Scientist: The target is a mitochondrial cardiolipin hydrolase from Zoopagales, possibly just one domain of it. Our minibinder has 71 residues.

Target sequence: MAIARRTRLDGVAATAFLATLQATKQTMDICIFTLTDDVVVNTILEAKSRGVKIRLISDDTQSKCLGADPYRLRDDHGIPVVTDHNVAHMHNKFAVLDGHVLITGSYNWTKAAHFNNNENMIILNHAPTIKAYEQEFERLWHQFNDEERRGVRASQ

Starting binder: LLPRGKLNIIIFTFRRLPDAYEVTVYALGNRAYALAFGEELARRPDVLDLKTERFPDHVRFTFTSRKARRQ

Predicted starting complex, target first:
């Protein structure tokens, strides 16, 4: 069997990141440019099975690449997902967990962990910072939901 | 992982060296977090030759790793 390829999904950066996601108890608000890493997707699904309420904002173009598909999470698992269908990419990479932990940085949530690149990641619990990120998440969430509803209504 | 009520900011930097990987963890006021990260790192089967250096304001981990075969 050809599981000989060691991919970037096992990258060292993922250790702290996955542990932080796994510790989530109530909510995950995820705003991520690229989500294709099956290990990360399975971590999200495990949290859902524990009753964690999950919302996902992602980039439409990147969501159609090989690997995990935000639309698959919506259609197959009932996770609320919205995407930015505009020409400009939604390039954010952050998550607010339980309303009191923020992960942000340069790191995409992909199999292609770039050990060869310089990267940074910040995990913090500074409440004013988290409030600002959650306010931005809410703004994008409602904006993209409104645009999708207008698109459906206009087509009728 | 991070307790409510205490300010914690954990910064990871990741660098590729010629023959190794480097992770630096700046965990001001939370050295226990940085050391616990190193313990999780050491448990990974793809992390080899792990060295840990302790500094006043950060902990640095240097290691080699197996990569997927390309040929």
């Amino acid at each position: 069997m050809a599981i000989a390829r060691r991919t970037r999904l096992d990258g060292v950066a993922a250790t702290a990141f996955l542990a932080t996601l796994q510790a989530t108890k109530q909510t995950m608000d995820i705003c991520i440019f690229t989500l294709t890493d099956d290990v990360v997707v399975n971590t999200i699904l495990e949290a859902k099975s524990r009753g964690v309420k999950i919302r996902l904002i992602s980039d439409d173009t990147q969501s159609k690449c090989l690997g995990a598909d935000p639309y698959r999470l919506r259609d197959d698992h009932g996770i609320p997902v919205v995407t930015d269908h505009n020409v400009a990419h939604m390039h954010n990479k952050f998550a607010v967990l339980d309303g009191h932990v923020l992960i942000t940085g340069s790191y995409n949530w992909t199999k292609a962990a770039h050990f060869n690149n310089n990267e940074n990641m910040i995990i913090l619990n500074h409440a004013p910072t988290i409030k600002a990120y959650e306010q931005e998440f809410e703004r994008l969430w409602h904006q993209f939901n409104d645009e999708e509803r207008r698109g459906v209504r206009a087509s009728q | 992982l991070l307790p409510r009520g205490k300010l914690n900011i954990i910064i990871f930097t990741f660098r590729r060296l010629p023959d190794a990987y480097e992770v630096t963890v700046y965990a001001l006021g939370n050295r226990a977090y940085a050391l616990a990260f190193g313990e999780e790192l050491a448990r990974r089967p793809d992390v080899l030759d792990l060295k840990t250096e302790r500094f006043p304001d950060h902990v640095r981990f240097t290691f080699t790793s197996r990569k997927a075969r390309r040929q």

Where does the binder sit?

Colleague: Its first strand pairs with the target strand running from N118 to L124. It also meets the target helix around V12 and A16, and the turn around F115. All structures and outcomes here are computed, and none is confirmed by experiment.

Scientist: Each trial alters the binder's best version so far, the parent sequence. What about R15N+E40A? R15 grazes target F115 and N118, and E40 grazes target T15.

Colleague: The pair is predicted to be neutral, so the parent sequence stays. N15 still brushes target N118, while A40 has no steady contact. Probably neither original side chain contributes much.

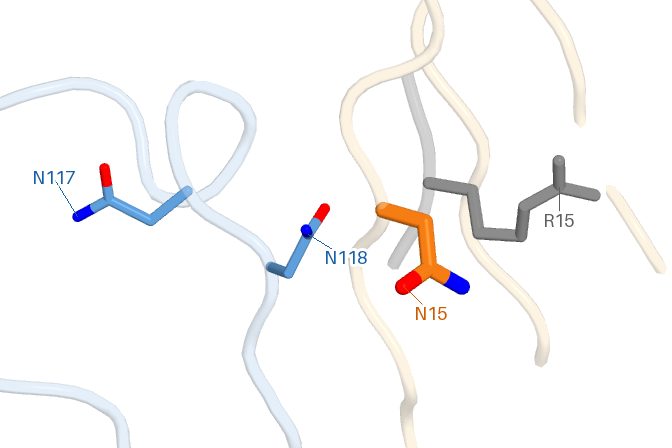
R15N near target N117 and N118, with the old side chain gray, the new one orange and target residues blue. The close-ups each come from a single predicted structure, whose polar contacts are dashed; the text follows the consensus of the predictions, so the two can differ.

Scientist: Next is I10A+Y33F. I10 pairs its backbone with target I123, and Y33 lightly touches target A16, T20 and I123.

Colleague: It scores below the parent sequence, with no reliable binding mode. Alanine can still make backbone hydrogen bonds but favors strands less than isoleucine does. That or the missing tyrosine hydroxyl could matter.

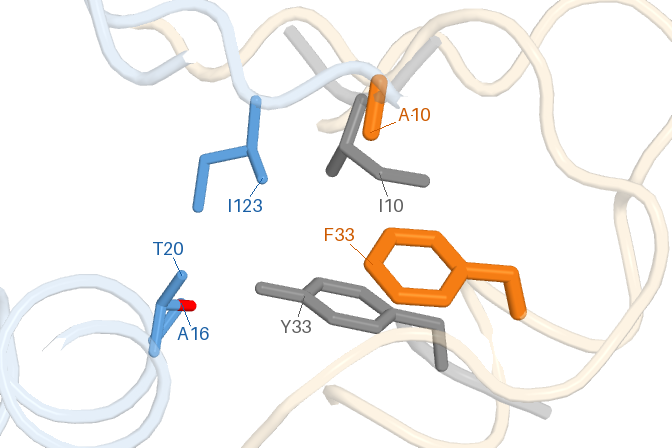
I10A+Y33F beside target A16, T20 and I123.

Scientist: And L7Y+F12Q? L7 rests on target H126. F12 lies against target A16, M121 and I123, and pairs its backbone with M121.

Colleague: Predicted affinity decreases sharply, and the binder has no dependable placement. Glutamine probably suits that nonpolar patch poorly, though L7Y may contribute.

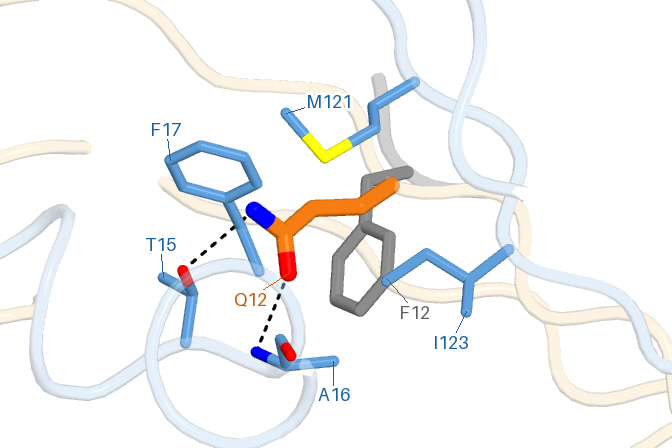
F12Q among target A16, F17, M121 and I123.

Scientist: L7N+F12N+R66W changes the same two positions, plus R66, which has no steady target contact.

Colleague: That is predicted to be strongly deleterious, again without a credible complex. Burying an amide among hydrophobic side chains costs it its hydrogen bonds to water, which would fit both substitutions of F12. Neither is isolated, however.

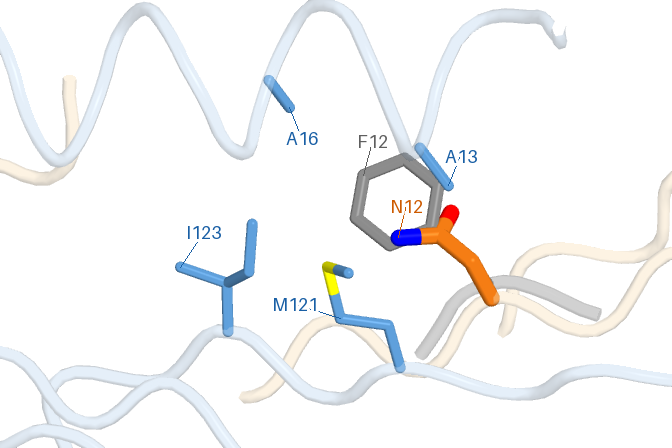
F12N near target A13, A16, M121 and I123.

Scientist: How about R16E+Y33V? R16 lies against target F115 and N116 and hydrogen-bonds to N116, while Y33 skims the target helix.

Colleague: It underperforms badly in silico, leaving no trustworthy geometry to inspect. The charge reversal might disturb the contact with the turn, or valine might support the binder's helix poorly.

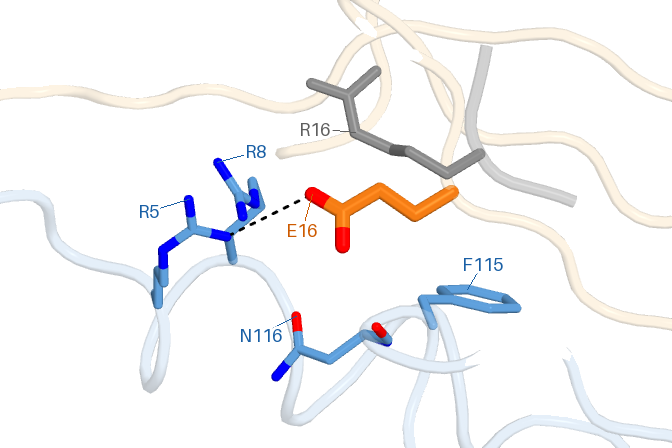
R16E with target R5, R8, F115 and N116.

Scientist: Then L7M+N8D+I10Y. L7 touches target H126, while N8 and I10 make backbone hydrogen bonds with target N125 and I123, respectively.

Colleague: These are predicted to be harmful, and the placement becomes uncertain. Aspartate is a poor strand former, so weaker pairing is one possible reason.

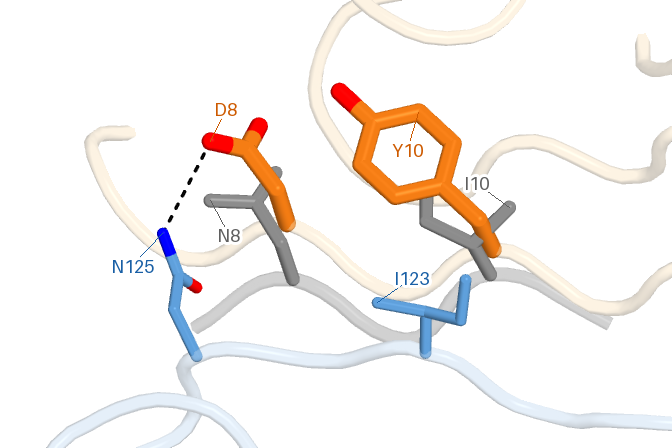
N8D+I10Y alongside target I123 and N125.

Scientist: What does L2E+I9S+A68V do? L2 nestles against target I123, L124 and N125, I9 meets target L124, and A68 has no steady contact.

Colleague: Predicted affinity decreases. E2 loses its hold, S9 still meets target L124, and V68 stays clear. The neighboring loop rearranges, with binder L7 leaving target H126. Replacing two hydrophobic side chains with polar ones probably loosens this end.

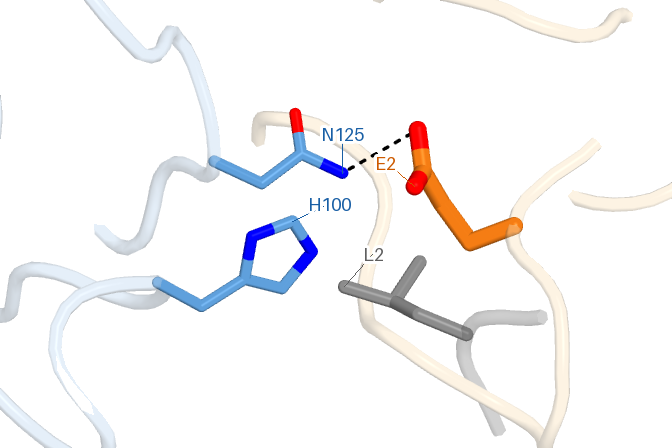
L2E near target H100 and N125, with the old binder laid onto the new pose.

Scientist: Consider R4K+L7E+F12I. R4 touches and hydrogen-bonds to target H100, L7 sits on target H126, and F12 covers the nonpolar patch.

Colleague: The variant scores below the parent sequence. The binder shifts, K4 loses target H100, and E7 only grazes the target. I12 keeps its pairing and packing with target M121 but loses A16 and I123. Isoleucine seems too short to span the patch, although all three losses could count.

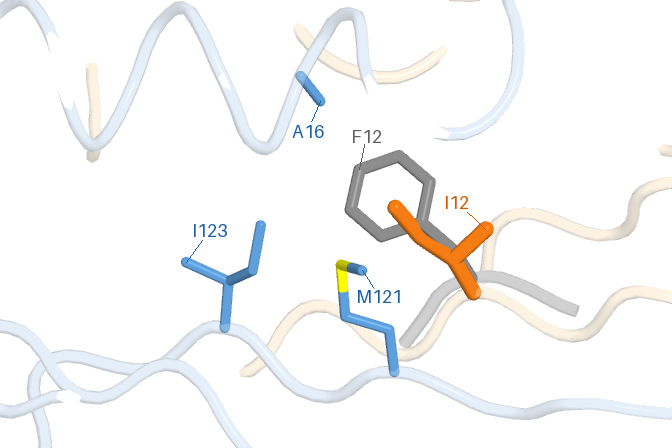
F12I facing target A16, M121 and I123.

Scientist: What of R16N+D46H+R69Y? R16 contacts target F115 and N116, and the other two have no steady partners.

Colleague: The set is predicted to be harmless, with no gain to carry forward. N16 touches target N116 and makes a backbone hydrogen bond to N118. Y69 meets target F115, and H46 brushes target D10. The new contacts may offset those lost with arginine.

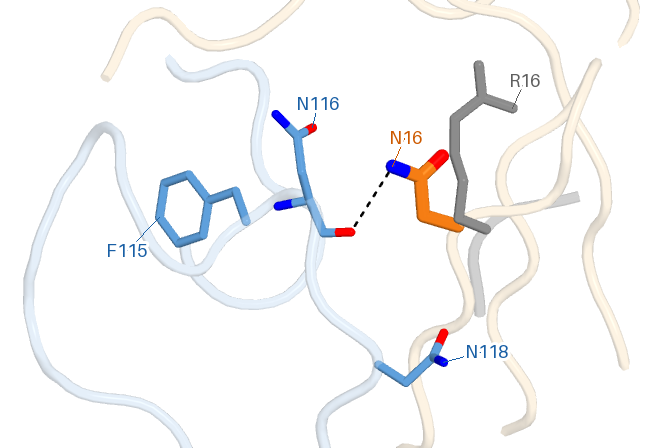
R16N beside target F115, N116 and N118.

Scientist: Now L2I+K67R. L2 sits against target I123 through N125, and K67 just reaches target R6.

Colleague: It scores level with the parent sequence, which stays. Neither new residue holds a steady contact, while binder F14 gains one with target F115. That might compensate, or the contacts of L2 may be dispensable.

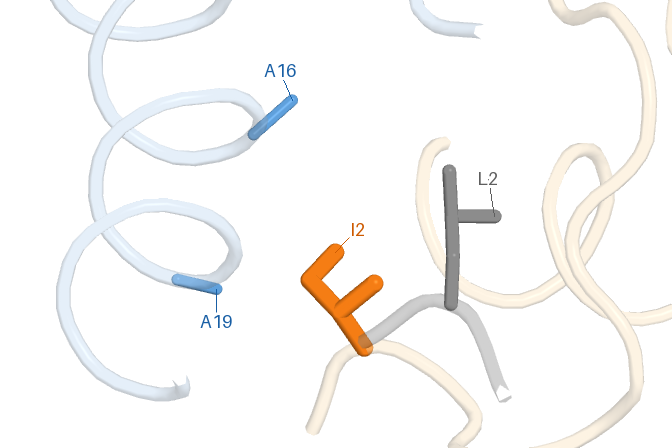
L2I near target A16 and A19, with the old binder laid onto the new pose.

Scientist: And F14Y+R16I+P45T? F14 lies against target A13, E119 and M121 and pairs with the E119 backbone. R16 meets the turn, and P45 grazes target R6.

Colleague: Predicted affinity is essentially unchanged, so none is kept. In a shifted pose, Y14 retains target A13 and E119 but loses M121. I16 touches target N116 and N117, with a backbone bond to N118, and T45 has no steady contact. Position 16 apparently needs no positive charge.

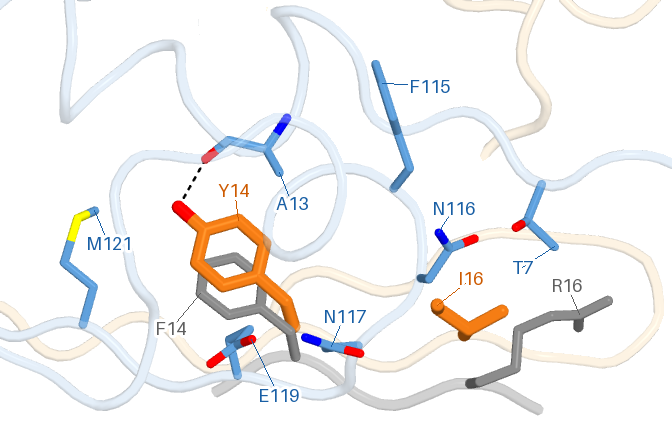
F14Y+R16I with target A13, F115, N116, N117, E119 and M121.

Scientist: What happens with L2I+T13Q+Y21R? L2 contacts target I123 through N125, T13 skims target E119, and Y21 leans on target F115.

Colleague: This outperforms the parent sequence in silico and replaces it. I2 now lies against target V101, I123 and N125, and the backbones of I2 and binder P3 bond to target H100. Q13 brushes target E119 and N120, and R21 brushes target N116. A better seated N-terminus may help, but L2I made no such contacts alongside K67R, so the credit stays with the trio.

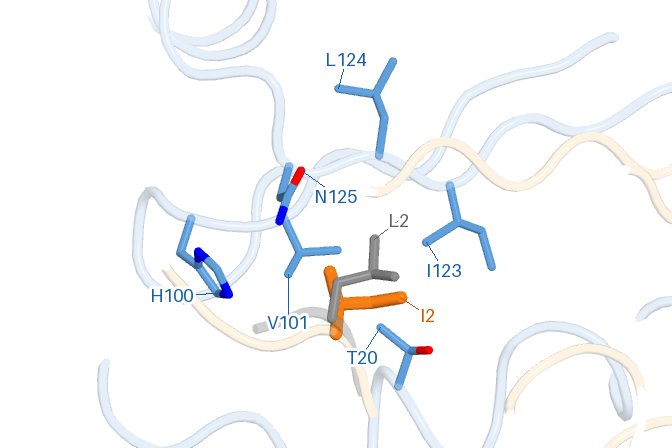
L2I among target H100, V101, I123, L124 and N125.

Scientist: On that parent sequence, what about L1S+Y33M+D46K? L1 grazes target A23, Y33 now hydrogen-bonds to target T20, and D46 has no steady partner.

Colleague: The combination is predicted to be deleterious. S1 still grazes target A23 and K46 reaches target L9, but M33 loses contact, as does binder R44 with the target L9 backbone. Methionine cannot replace the hydroxyl's bond to T20, which may explain part of the drop.

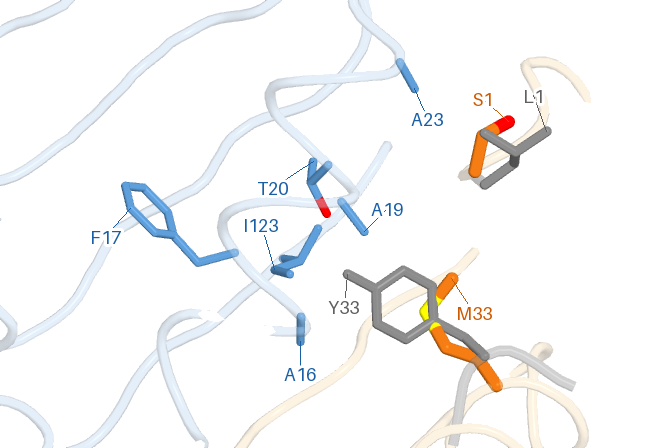
Y33M+L1S near target A16, A19, T20, A23 and I123.

Scientist: How does L1N+I9V fare? L1 lightly touches target A23, and I9 now only skims target I122 through L124.

Colleague: It scores below the parent sequence. N1 brushes target T20 and A23, and V9 meets target L124. The binder shifts, with I2 losing target V101 and P3 losing target H100, while R21 gains bonds to the turn. With gains and losses mixed, the contacts give no clear explanation.

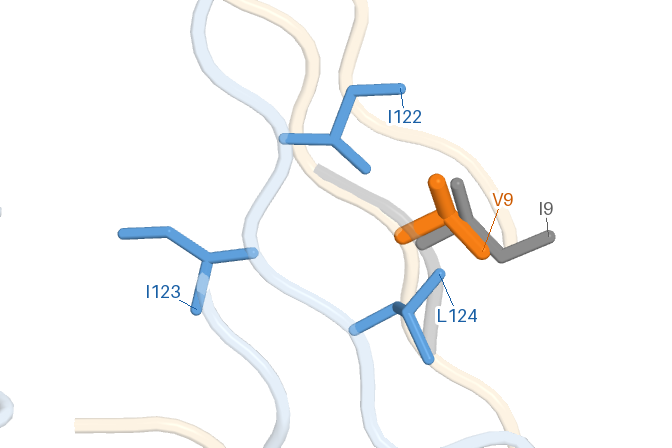
I9V beside target I122, I123 and L124.

Scientist: Then I2L+F12I+F37Y. I2 meets target H100, V101, I123 and N125. F12 spans target A16, M121 and I123, and F37 rests on target T15 and A16.

Colleague: Predicted affinity decreases steeply. The pose shifts, yet L2 and Y37 keep their predecessors' partners. I12 again holds only target M121, so incomplete coverage of the patch is the likeliest cause, though the added hydroxyl on Y37 could also cost something.

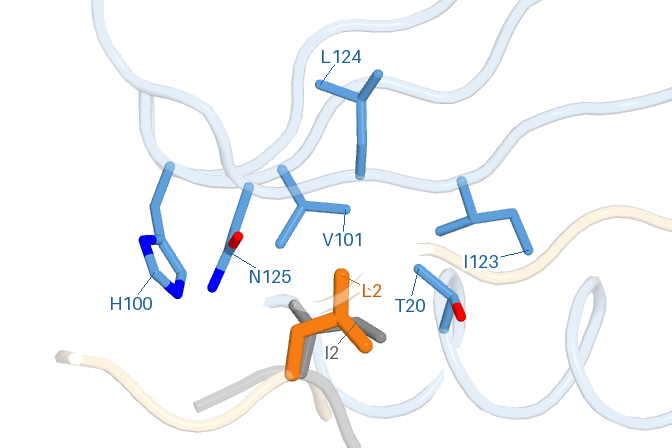
I2L with target H100, V101, I123, L124 and N125.

Scientist: What about I2N+R4Y+R15S? I2 has those same contacts, R4 lies on target H100, and R15 grazes target N118.

Colleague: This underperforms by a wide margin in silico. In the shifted pose, Y4 reaches target A23 and V101 and hydrogen-bonds to D98, while S15 still grazes target N118. But N2 only brushes the target helix, and binder P3 loses its bonds to target H100 and N125. The new contacts probably cannot repay that displacement.

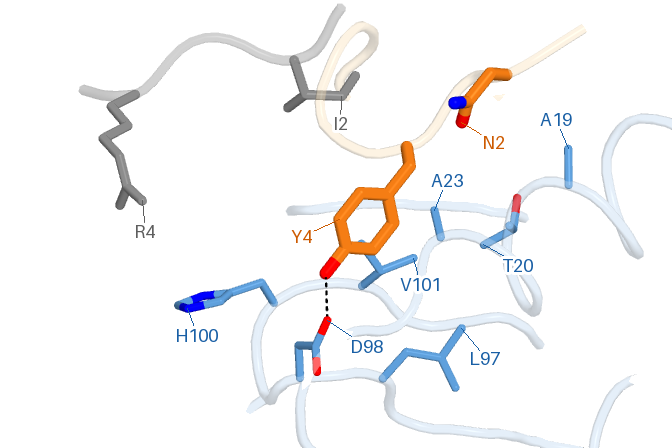
R4Y+I2N near target A19, A23, D98, H100 and V101, with the old binder laid onto the new pose.

Scientist: And F14W+R16N? F14 contacts target A13, E119 and M121, and R16 now makes a backbone hydrogen bond to target N118.

Colleague: The pair is predicted to be strongly beneficial and gives the new parent sequence. The binder shifts. W14 keeps the old contacts, adds target Y107 and hydrogen-bonds to the target A113 backbone. N16 keeps the N118 bond, lies against target F115 and N116, and bonds to the backbone of H114 and N117. Tryptophan offers a larger ring with an NH donor, and asparagine's short amide seems to fit the turn. R16N appeared in a neutral trial earlier, so the two may cooperate, but neither is tested alone.

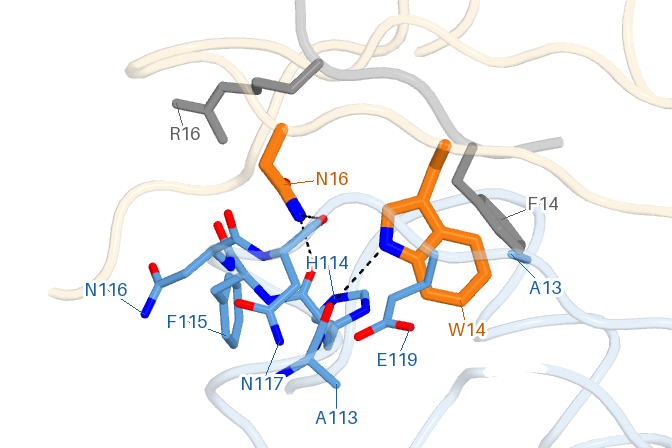
F14W+R16N against target A13, A113, H114, F115, N116, N117 and E119.

Scientist: From there, what does P3T+K67Y do? The backbone of P3 bonds to target N125, and K67 bonds to the target F115 backbone.

Colleague: It is predicted to be harmful. Y67 keeps the bond and also rests against target F115, while T3 trades target N125 for V101. Binder R4, K6 and L7 lose their previous contacts despite some gains nearby, suggesting that proline's rigidity organizes this loop.

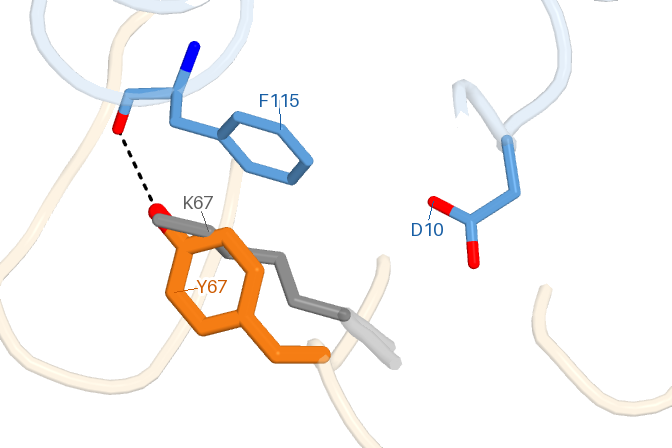
K67Y near target D10 and F115.

Scientist: And I10P+R21Y? I10 pairs with target I123. R21 now forms a salt bridge with target D10, and both touches and hydrogen-bonds to target H114.

Colleague: It scores far below the parent sequence, with no reliable complex. Proline lacks the backbone NH used in strand pairing, and tyrosine cannot form the salt bridge. The starting binder docks with Y21, so proline is the stronger suspect.

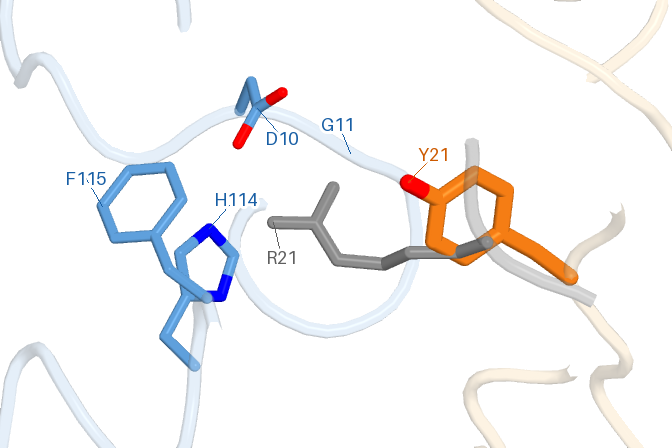
R21Y near target D10, G11, H114 and F115, with the variant laid onto the earlier design's pose.

Scientist: Which design is best overall?

Colleague: The one carrying L2I+T13Q+F14W+R16N+Y21R. It scores far above the start, and its interface is predicted with confidence.

Final binder: LIPRGKLNIIIFQWRNLPDAREVTVYALGNRAYALAFGEELARRPDVLDLKTERFPDHVRFTFTSRKARRQ

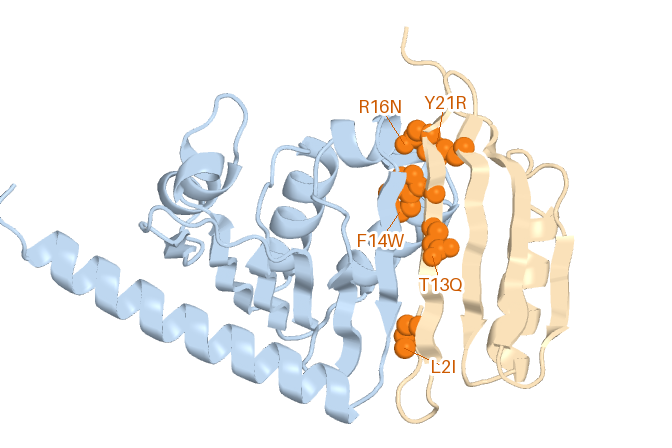
The final complex, with the target pale blue, the binder pale orange and side chains that differ from the start as orange spheres.

Scientist: So what does this target want from a binder?

Colleague: The predictions favor an unbroken strand, with binder positions 8, 10, 12 and 14 pairing with target N125, I123, M121 and E119. Along it, they favor isoleucine at 10, phenylalanine at 12 spanning the nonpolar patch, and tryptophan at 14 reaching target Y107 and A113. Asparagine at 16 suits the turn's backbone, and arginine at 21 complements target D10 and H114. At the other end, they favor a hydrophobic residue at 2, proline at 3 and leucine at 7 against target H126.

They disfavor polar or smaller side chains at 12, proline within the strand, polar residues at 2, and replacing Y33. Since every trial combines substitutions, each of these preferences is an inference.